# Designing a minibinder for a Streptomyces acyl-CoA thioesterase

The target is acyl-CoA thioesterase from Streptomyces tsukubensis.

Target sequence: MAPYTFPCRLRWSDMDMNRHINNALYATFLEESRLSMFADLVPEDPRVRMVNNFLVAEQSMKFTRQLVYRPEPVSVIMSVAEVRAAAFTLECEIRDEEHTYLTAETLIVAFDLAMNRVRRLTDGEIRSLSRYQG

Starting binder: GLTLEEIIQRLIENGYPPSFLYRNDDGEEIPVEYTVKLRFYRDDDGRLWLKATVYDADGNILATETYRLS

Computed backbone of the complex, before any changes:
């Protein structure tokens, strides 16, 4: 299936003392894209408070090329790689037409905040994730 | 609590090299590839921890830091 693509805008103030986009901000870019993808994936029960239904358990980020400010957005491209009973993996890439700047793999665990414990993915969540499964 | 952005920023401030450039024999700045792996876990008391490990391009560990989040 097709991956999820998030257009990520940069700011001049994102550059650090080395005149490159601060590498710490890539984690924020990945998070924003992930939340944008989740907006349509997992409908929340309206009686449940606005709680986070997923937690990041692991994130591996490979920084491969420095990014310099430019007005054009970079693309955050995310696909679902592996779905388990209570977790799934996102494979992520931050790139433009010419270069890859970062690749990442994020392990996300389904979580029940009210009961403070790991929970199984629902059948609806599994079906939704298949839309972006590579 | 610390965000993933703040954790990576602390690694940079501690001298782990996600932002530095290597200069080749011709004086050109060449980005250095590296990997940061973050793992969240709970201890026996229920406190939330984060282990951050930095690897070079060859897979050698450059740094390991552990942060308490809760």
């Amino acid at each position: 299936m097709a991956p999820y693509t998030f257009p990520c805008r940069l700011r001049w103030s994102d550059m650090d003392m080395n005149r490159h986009i601060n590498n710490a901000l890539y984690a924020t870019f990945l998070e924003e894209s992930r939340l944008s993808m989740f907006a349509d994936l997992v409908p929340e029960d309206p009686r449940v408070r606005m709680v986070n239904n997923f937690l990041v358990a692991e994130q591996s980020m490979k920084f491969t090329r420095q990014l310099v400010y430019r007005p054009e957005p970079v693309s955050v491209i995310m696909s679902v790689a592996e779905v388990r009973a209570a977790a799934f993996t996102l494979e992520c890439e931050i790139r433009d037409e010419e270069h890859t700047y970062l690749t990442a793999e994020t392990l996300i665990v389904a979580f029940d905040l009210a009961m403070n414990r790991v929970r199984r993915l629902t059948d609806g969540e599994i079906r939704s994730l298949s839309r972006y499964q590579g | 609590g610390l965000t993933l952005e703040e954790i990576i920023q602390r690694l940079i401030e501690n001298g782990y090299p996600p932002s530095f450039l290597y200069r080749n024999d011709d004086g050109e700045e060449i980005p250095v590839e590296y990997t940061v792996k973050l793992r969240f876990y709970r201890d026996d008391d229920g406190r939330l921890w984060l282990k951050a490990t930095v690897y070079d391009a060859d897979g050698n560990i450059l740094a390991t830091e552990t942060y308490r989040l809760s």

All structures and binding outcomes here are computed predictions, not laboratory measurements.

## The binder's first strand and its surroundings

What do the binder swaps E33T + F40L do to binding?

Result: They impair predicted binding. In a binder loop, T33 rests against target K62, whereas E33 meets T64. On the first strand, L40 keeps its backbone hydrogen bond with target A57 but trades packing on V56 for L55. Either shift could be responsible, and the starting design remains the incumbent, the best so far.

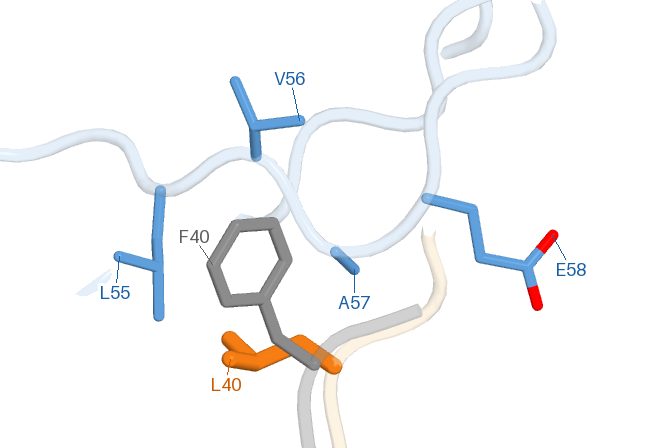
F40L is shown near target L55, V56, A57 and E58, with the old side chain gray, the new one orange and target residues blue. The close-ups each come from a single predicted structure, whose polar contacts are dashed; the text counts only contacts that most of the models share.

Would Q9W + F40L strengthen the binder's grip?

Result: No, the modelled grip weakens. On the binder's first helix, W9 lies against target N22 and A24 but loses the hydrogen bond Q9 makes to N22. L40 again misses target V56, suggesting that the larger aromatic ring fits better here.

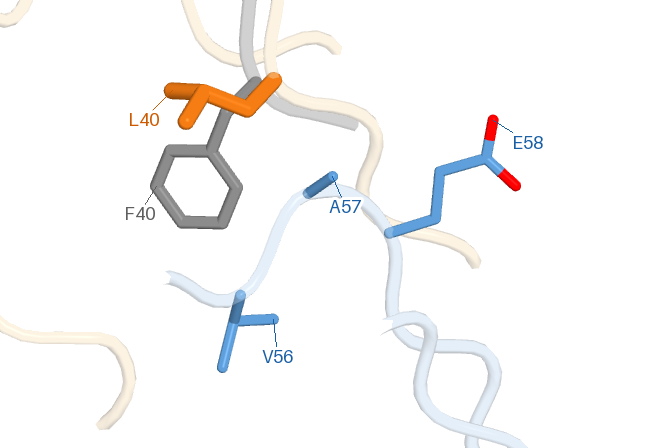
F40L is shown beside target V56, A57 and E58.

How does L21E + Y34I + L38E + F40Y change binding?

Result: It erodes predicted binding. The pose shifts, and loop residue 21 leaves target Q66 to hydrogen-bond with N18. On the strand, E38 adds a hydrogen bond to target Q59, and Y40 preserves the phenylalanine's contacts. I34 still pairs with target F63, but lacks a hydroxyl and loses the bond to N23, a plausible cost.

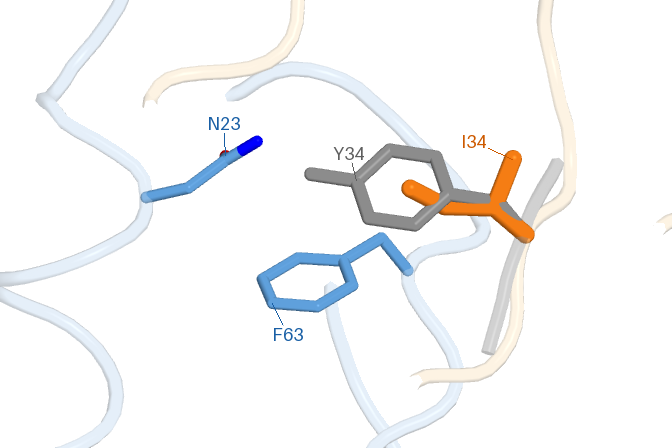
Y34I is shown with target N23 and F63.

Does V32F + Y34N + V36T + F40E weaken or strengthen the association?

Result: It greatly weakens the predicted association, leaving no reliable pose. In the incumbent, loop residue V32 only grazes target F63, while Y34 and V36 pack against it and F40 covers V56 and A57. Making those three strand residues polar probably strips away useful hydrophobic surface.

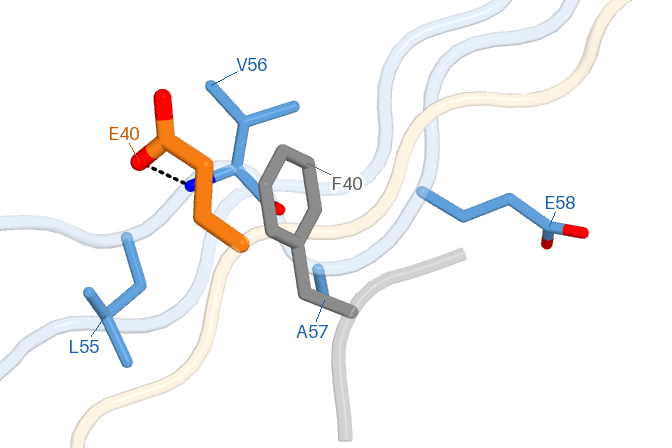
F40E is shown near target L55, V56, A57 and E58.

What does Y34L + V36F do to binding?

Result: It severely impairs predicted binding, and the binder cannot be placed with confidence. The original residues pair through their backbones with target F63 and M61, and both side chains touch F63. Hydrophobicity alone seems insufficient: leucine cannot hydrogen-bond to target N23, and phenylalanine may crowd the valine's space.

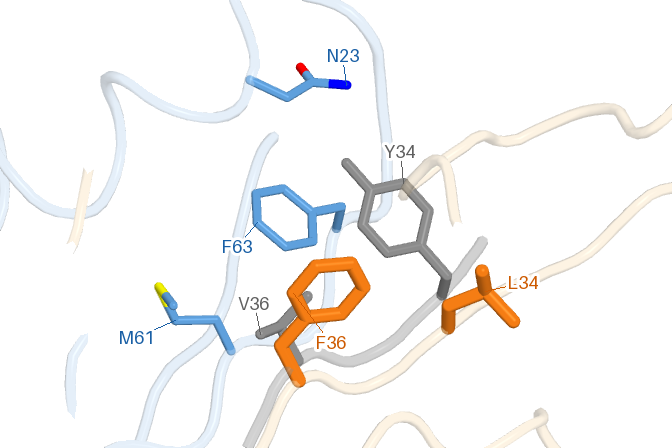
V36F and Y34L are shown with target N23, M61 and F63.

## The first helix, the loops and the paired strands

Would E5A + I8M + F20S + L69A tighten the binder's hold?

Result: Yes, predicted binding strengthens, and this candidate becomes the incumbent. The flexible M8 keeps the isoleucine's contacts with target A24 and M61 and also reaches F63. A5 gives up packing on target A24 and L25 and a hydrogen bond to T28. Position 20 still only brushes target Q66, and 69 stays off the interface. Binder L4 gains target Q59, while F40 loses V56. Better hydrophobic filling by M8 is a plausible explanation, but no swap is tested alone.

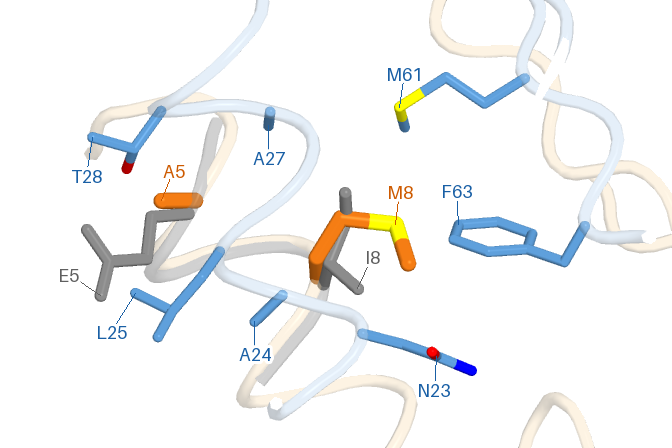
I8M and E5A are shown among target N23, A24, L25, A27, T28, M61 and F63.

How does L4F + S19Q + S20N + Y34H affect binding?

Result: It erodes modelled binding. F4 adds packing on target V56 and binder P31 settles against R65, but the loop at 19 and 20 loses a backbone hydrogen bond to target Q66. H34 keeps its backbone pairing without the tyrosine's bond to target N23 or packing on F63. These losses seem to outweigh the gains.

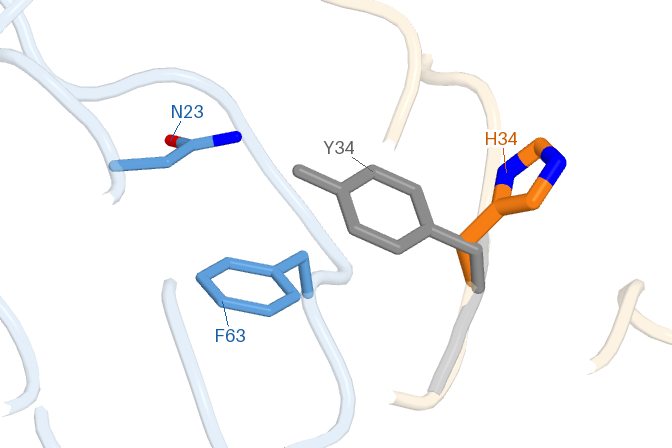
Y34H is shown beside target N23 and F63.

Does L4F + S19A + P31E + E33L weaken or strengthen the association?

Result: It sharply weakens it in the prediction. F4 again reaches target V56, and A19 loses the backbone bond to Q66. E31, like the proline, hardly touches the target. L33 gains a backbone bond with target F63 but cannot keep the glutamate's salt bridge to K62. The lost polar contacts may explain the decline.

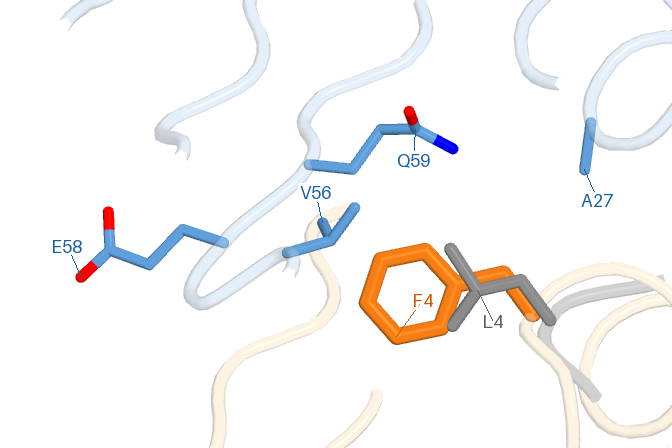
L4F is shown near target A27, V56, E58 and Q59.

What does L4Q + M8W do to binding?

Result: It badly impairs predicted binding. The polar Q4 loses contact with target Q59, and W8 touches A24 and M61 but no longer F63. Binder F40 regains target V56, but Q9 loses its bond to N22. A rigid indole may keep the helix from seating as it does with methionine.

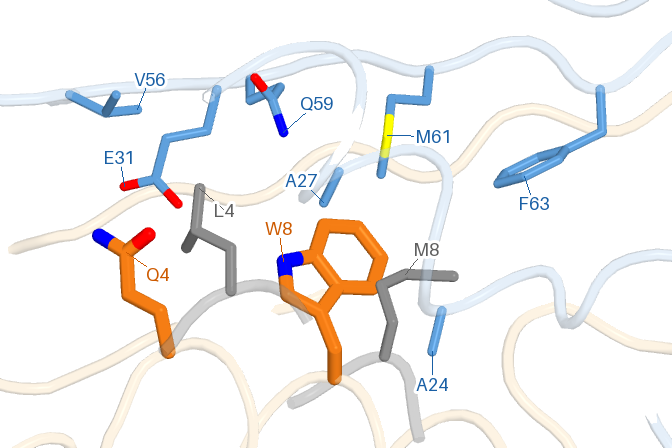
M8W and L4Q are shown among target A24, A27, E31, V56, Q59, M61 and F63.

Would Y34R + R39D improve the grip?

Result: No, the predicted grip is far weaker, with no dependable pose. The swaps remove the tyrosine that engages target N23 and F63, and put a negative charge where binder R39 lies against target E58. Lost aromatic packing and charge repulsion could both contribute.

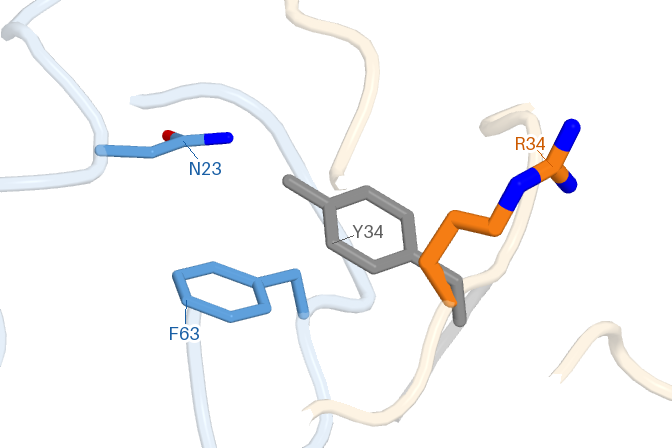
Y34R is shown near target N23 and F63.

How does L4K + Y34K change binding?

Result: It reduces predicted binding. K4 exchanges packing on target Q59 for a position near the target's R34, another positive charge. Binder K34 retains the backbone bond with target F63 but loses the tyrosine's side-chain contacts. New packing by binder L38 on target M61 and F40 on V56 apparently cannot compensate.

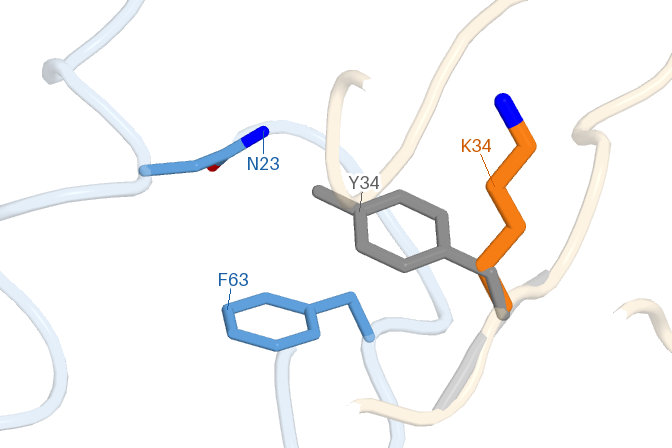
Y34K is shown with target N23 and F63.

Does Q9R + L38W loosen or tighten the association?

Result: It loosens the modelled association considerably. R9 loses the hydrogen bond to target N22 and merely skims A24 and L25. W38 keeps its backbone pairing and adds packing on target Q59 and M61. The missing bond may matter, or the tryptophan may be too bulky despite its new contacts.

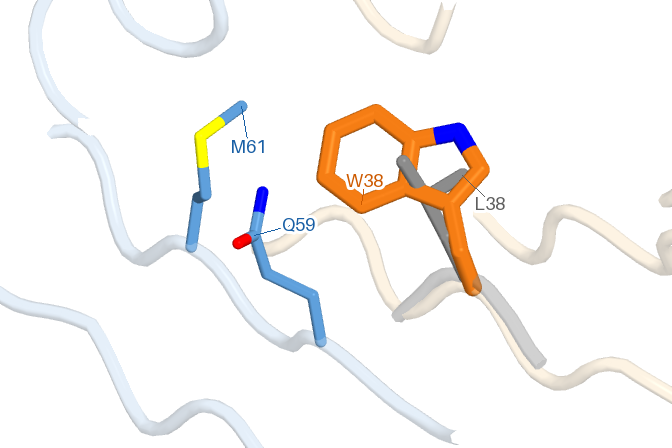
L38W is shown beside target Q59 and M61.

What does Y16K + L38I do to binding?

Result: It enhances predicted binding, and both swaps enter the incumbent. Loop position 16 has no lasting target contact either way, and I38 makes the same backbone bond with target Q59 as leucine. Binder L4 gains packing on target V56. Isoleucine's branched side chain favors strands and might steady this one, but the contacts offer little explanation.

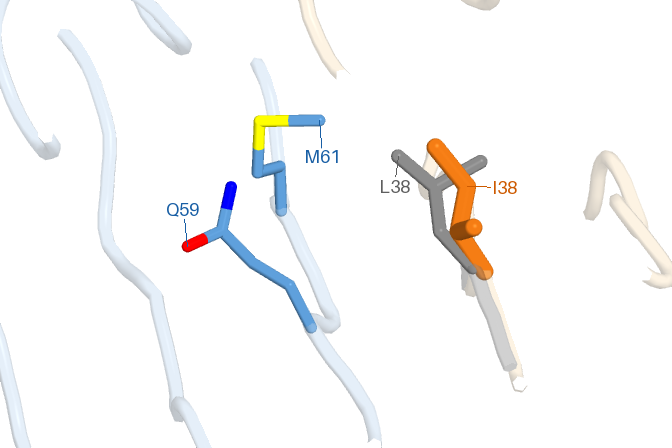
L38I is shown with target Q59 and M61.

Would L4V + G27D strengthen the grip?

Result: No, predicted binding stays roughly where it is, so neither swap is kept. The shorter V4 packs against target A27 and M61 instead of V56 and Q59, perhaps an even trade. Loop position 27 of the binder remains clear of the target.

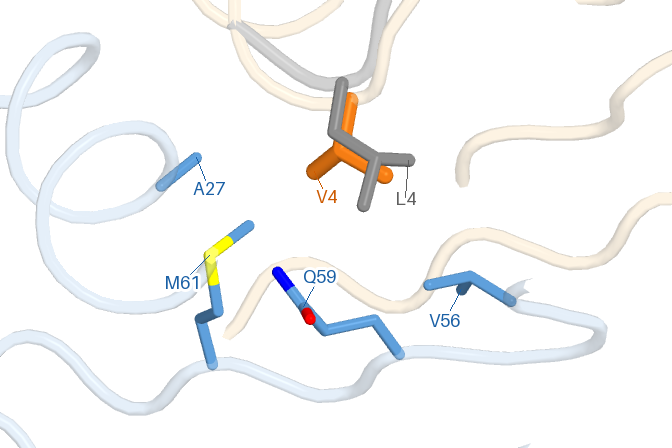
L4V is shown among target A27, V56, Q59 and M61.

How does A5L + S20V + P31K + I38L change binding?

Result: It erodes predicted binding heavily. L5 adds packing on target A24 and L25, L38 adds packing on Q59, and K31 meets R65 as the proline does, though with a like charge. V20 loses the serine's contact with target Q66. Binder L4 also comes away from target V56 and Q59, and Q9 from N22, suggesting that the larger residue at 5 may unseat the helix.

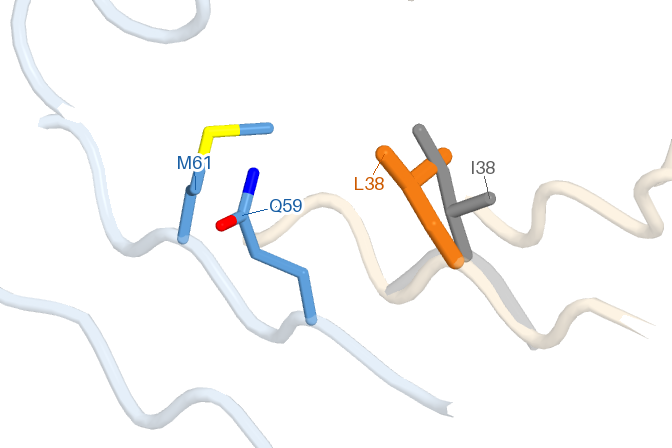
I38L is shown beside target Q59 and M61.

Does I12G + S20R weaken or strengthen the association?

Result: It weakens it greatly in the model. Glycine removes the helix side chain that packs on target N23 and A24, and may also destabilize the helix. R20 only grazes target N18 and Q66, where serine sits against Q66. Binder L4 loses target V56 as well.

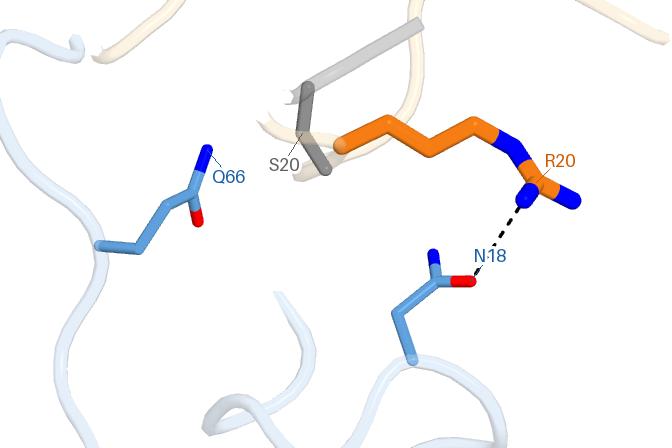
S20R is shown near target N18 and Q66.

What does L4Y + P31D + E33Q + V36L do to binding?

Result: It strongly impairs predicted binding. D31 gains a salt bridge with target R65, and Q33 keeps contact with T64. However, Y4 leaves target V56 and Q59 for A27, and L36 moves its packing from F63 to M61. As with V36F, a larger residue at 36 may fit poorly, though neither is tested alone.

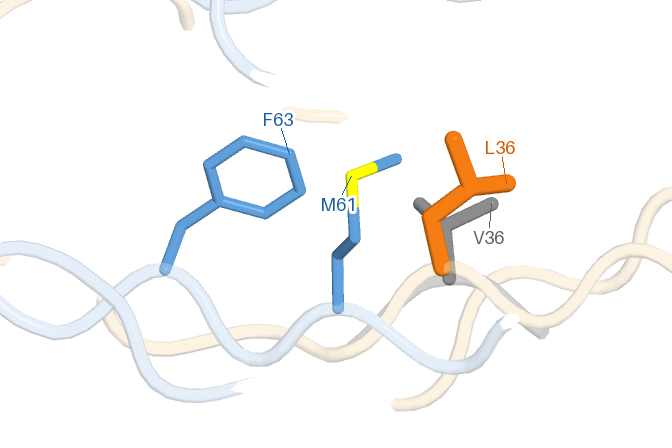
V36L is shown with target M61 and F63.

Would P17V + L50A strengthen the binder's hold?

Result: Yes, computed binding improves, and this candidate takes over as incumbent. Neither position, in a loop and on the second strand respectively, steadily touches the target before or after. Binder K37 replaces R39 against target E58, and L4 loses V56. The benefit is presumably indirect, perhaps through the binder's own fold, since these contacts do not clearly explain it.

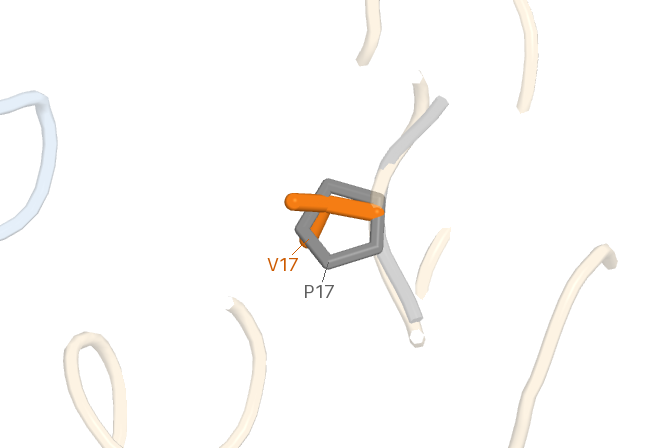
P17V is shown with no target residue close enough to draw.

How does A5E + I12V + E29V + I38V change binding?

Result: It lowers predicted binding. E5 restores packing on target A24 and the hydrogen bond to T28, and V38 keeps the backbone bond with Q59. Loop position 29 loses a faint contact with target H20. V12, like glycine earlier, fails to reach target N23 and A24, a likely cost.

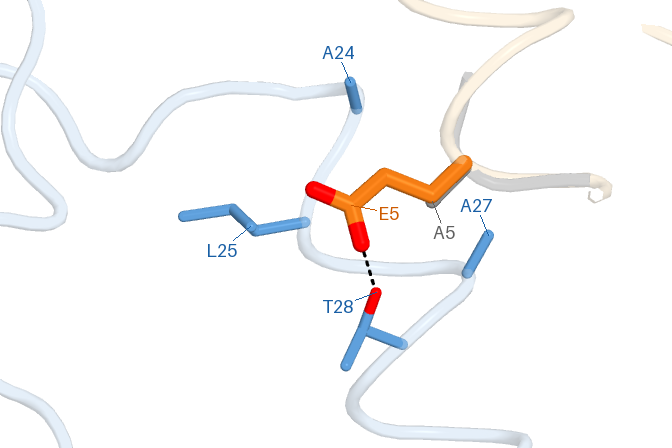
A5E is shown near target A24, L25, A27 and T28.

## The whole interface

The best design carries E5A + I8M + Y16K + P17V + F20S + L38I + L50A + L69A. It has a confidently modelled interface and is predicted to bind far better than the start.

Final binder: GLTLAEIMQRLIENGKVPSSLYRNDDGEEIPVEYTVKIRFYRDDDGRLWAKATVYDADGNILATETYRAS

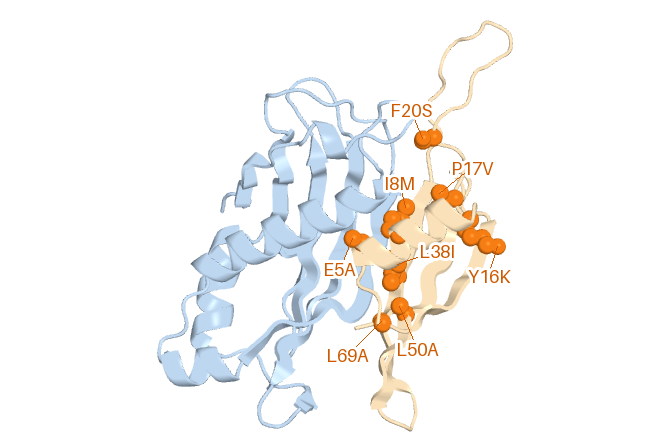
The final complex shows the target in pale blue, the binder in pale orange and the side chains changed from the start as orange spheres.

## What this target wants from a binder

The predictions favor a strand that pairs with the target's own, linking binder positions 34, 36, 38 and 40 to target F63, M61, Q59 and A57. Tyrosine suits 34, where it both packs on target F63 and hydrogen-bonds to N23. Every candidate replacing it fares worse, although always alongside other swaps. The favored neighbors are a compact valine at 36, isoleucine at 38 and phenylalanine at 40. Binder K37 forms a salt bridge with target E58.

On the helix, the models favor a modest hydrophobic residue at 4, alanine at 5, methionine at 8 to reach target F63, glutamine at 9 to bond with N22, and isoleucine at 12 to cover N23 and A24. In the loops, binder S20, L21 and E33 rest against target Q66, H20 and T64.

The predictions discourage polar replacements for the strand's hydrophobic residues, extra bulk at 8, 36 or 38, a shorter side chain at 12, and like charges near target R34 or E58. An added contact often fails to help when existing ones are disturbed, and positions away from the interface can also matter.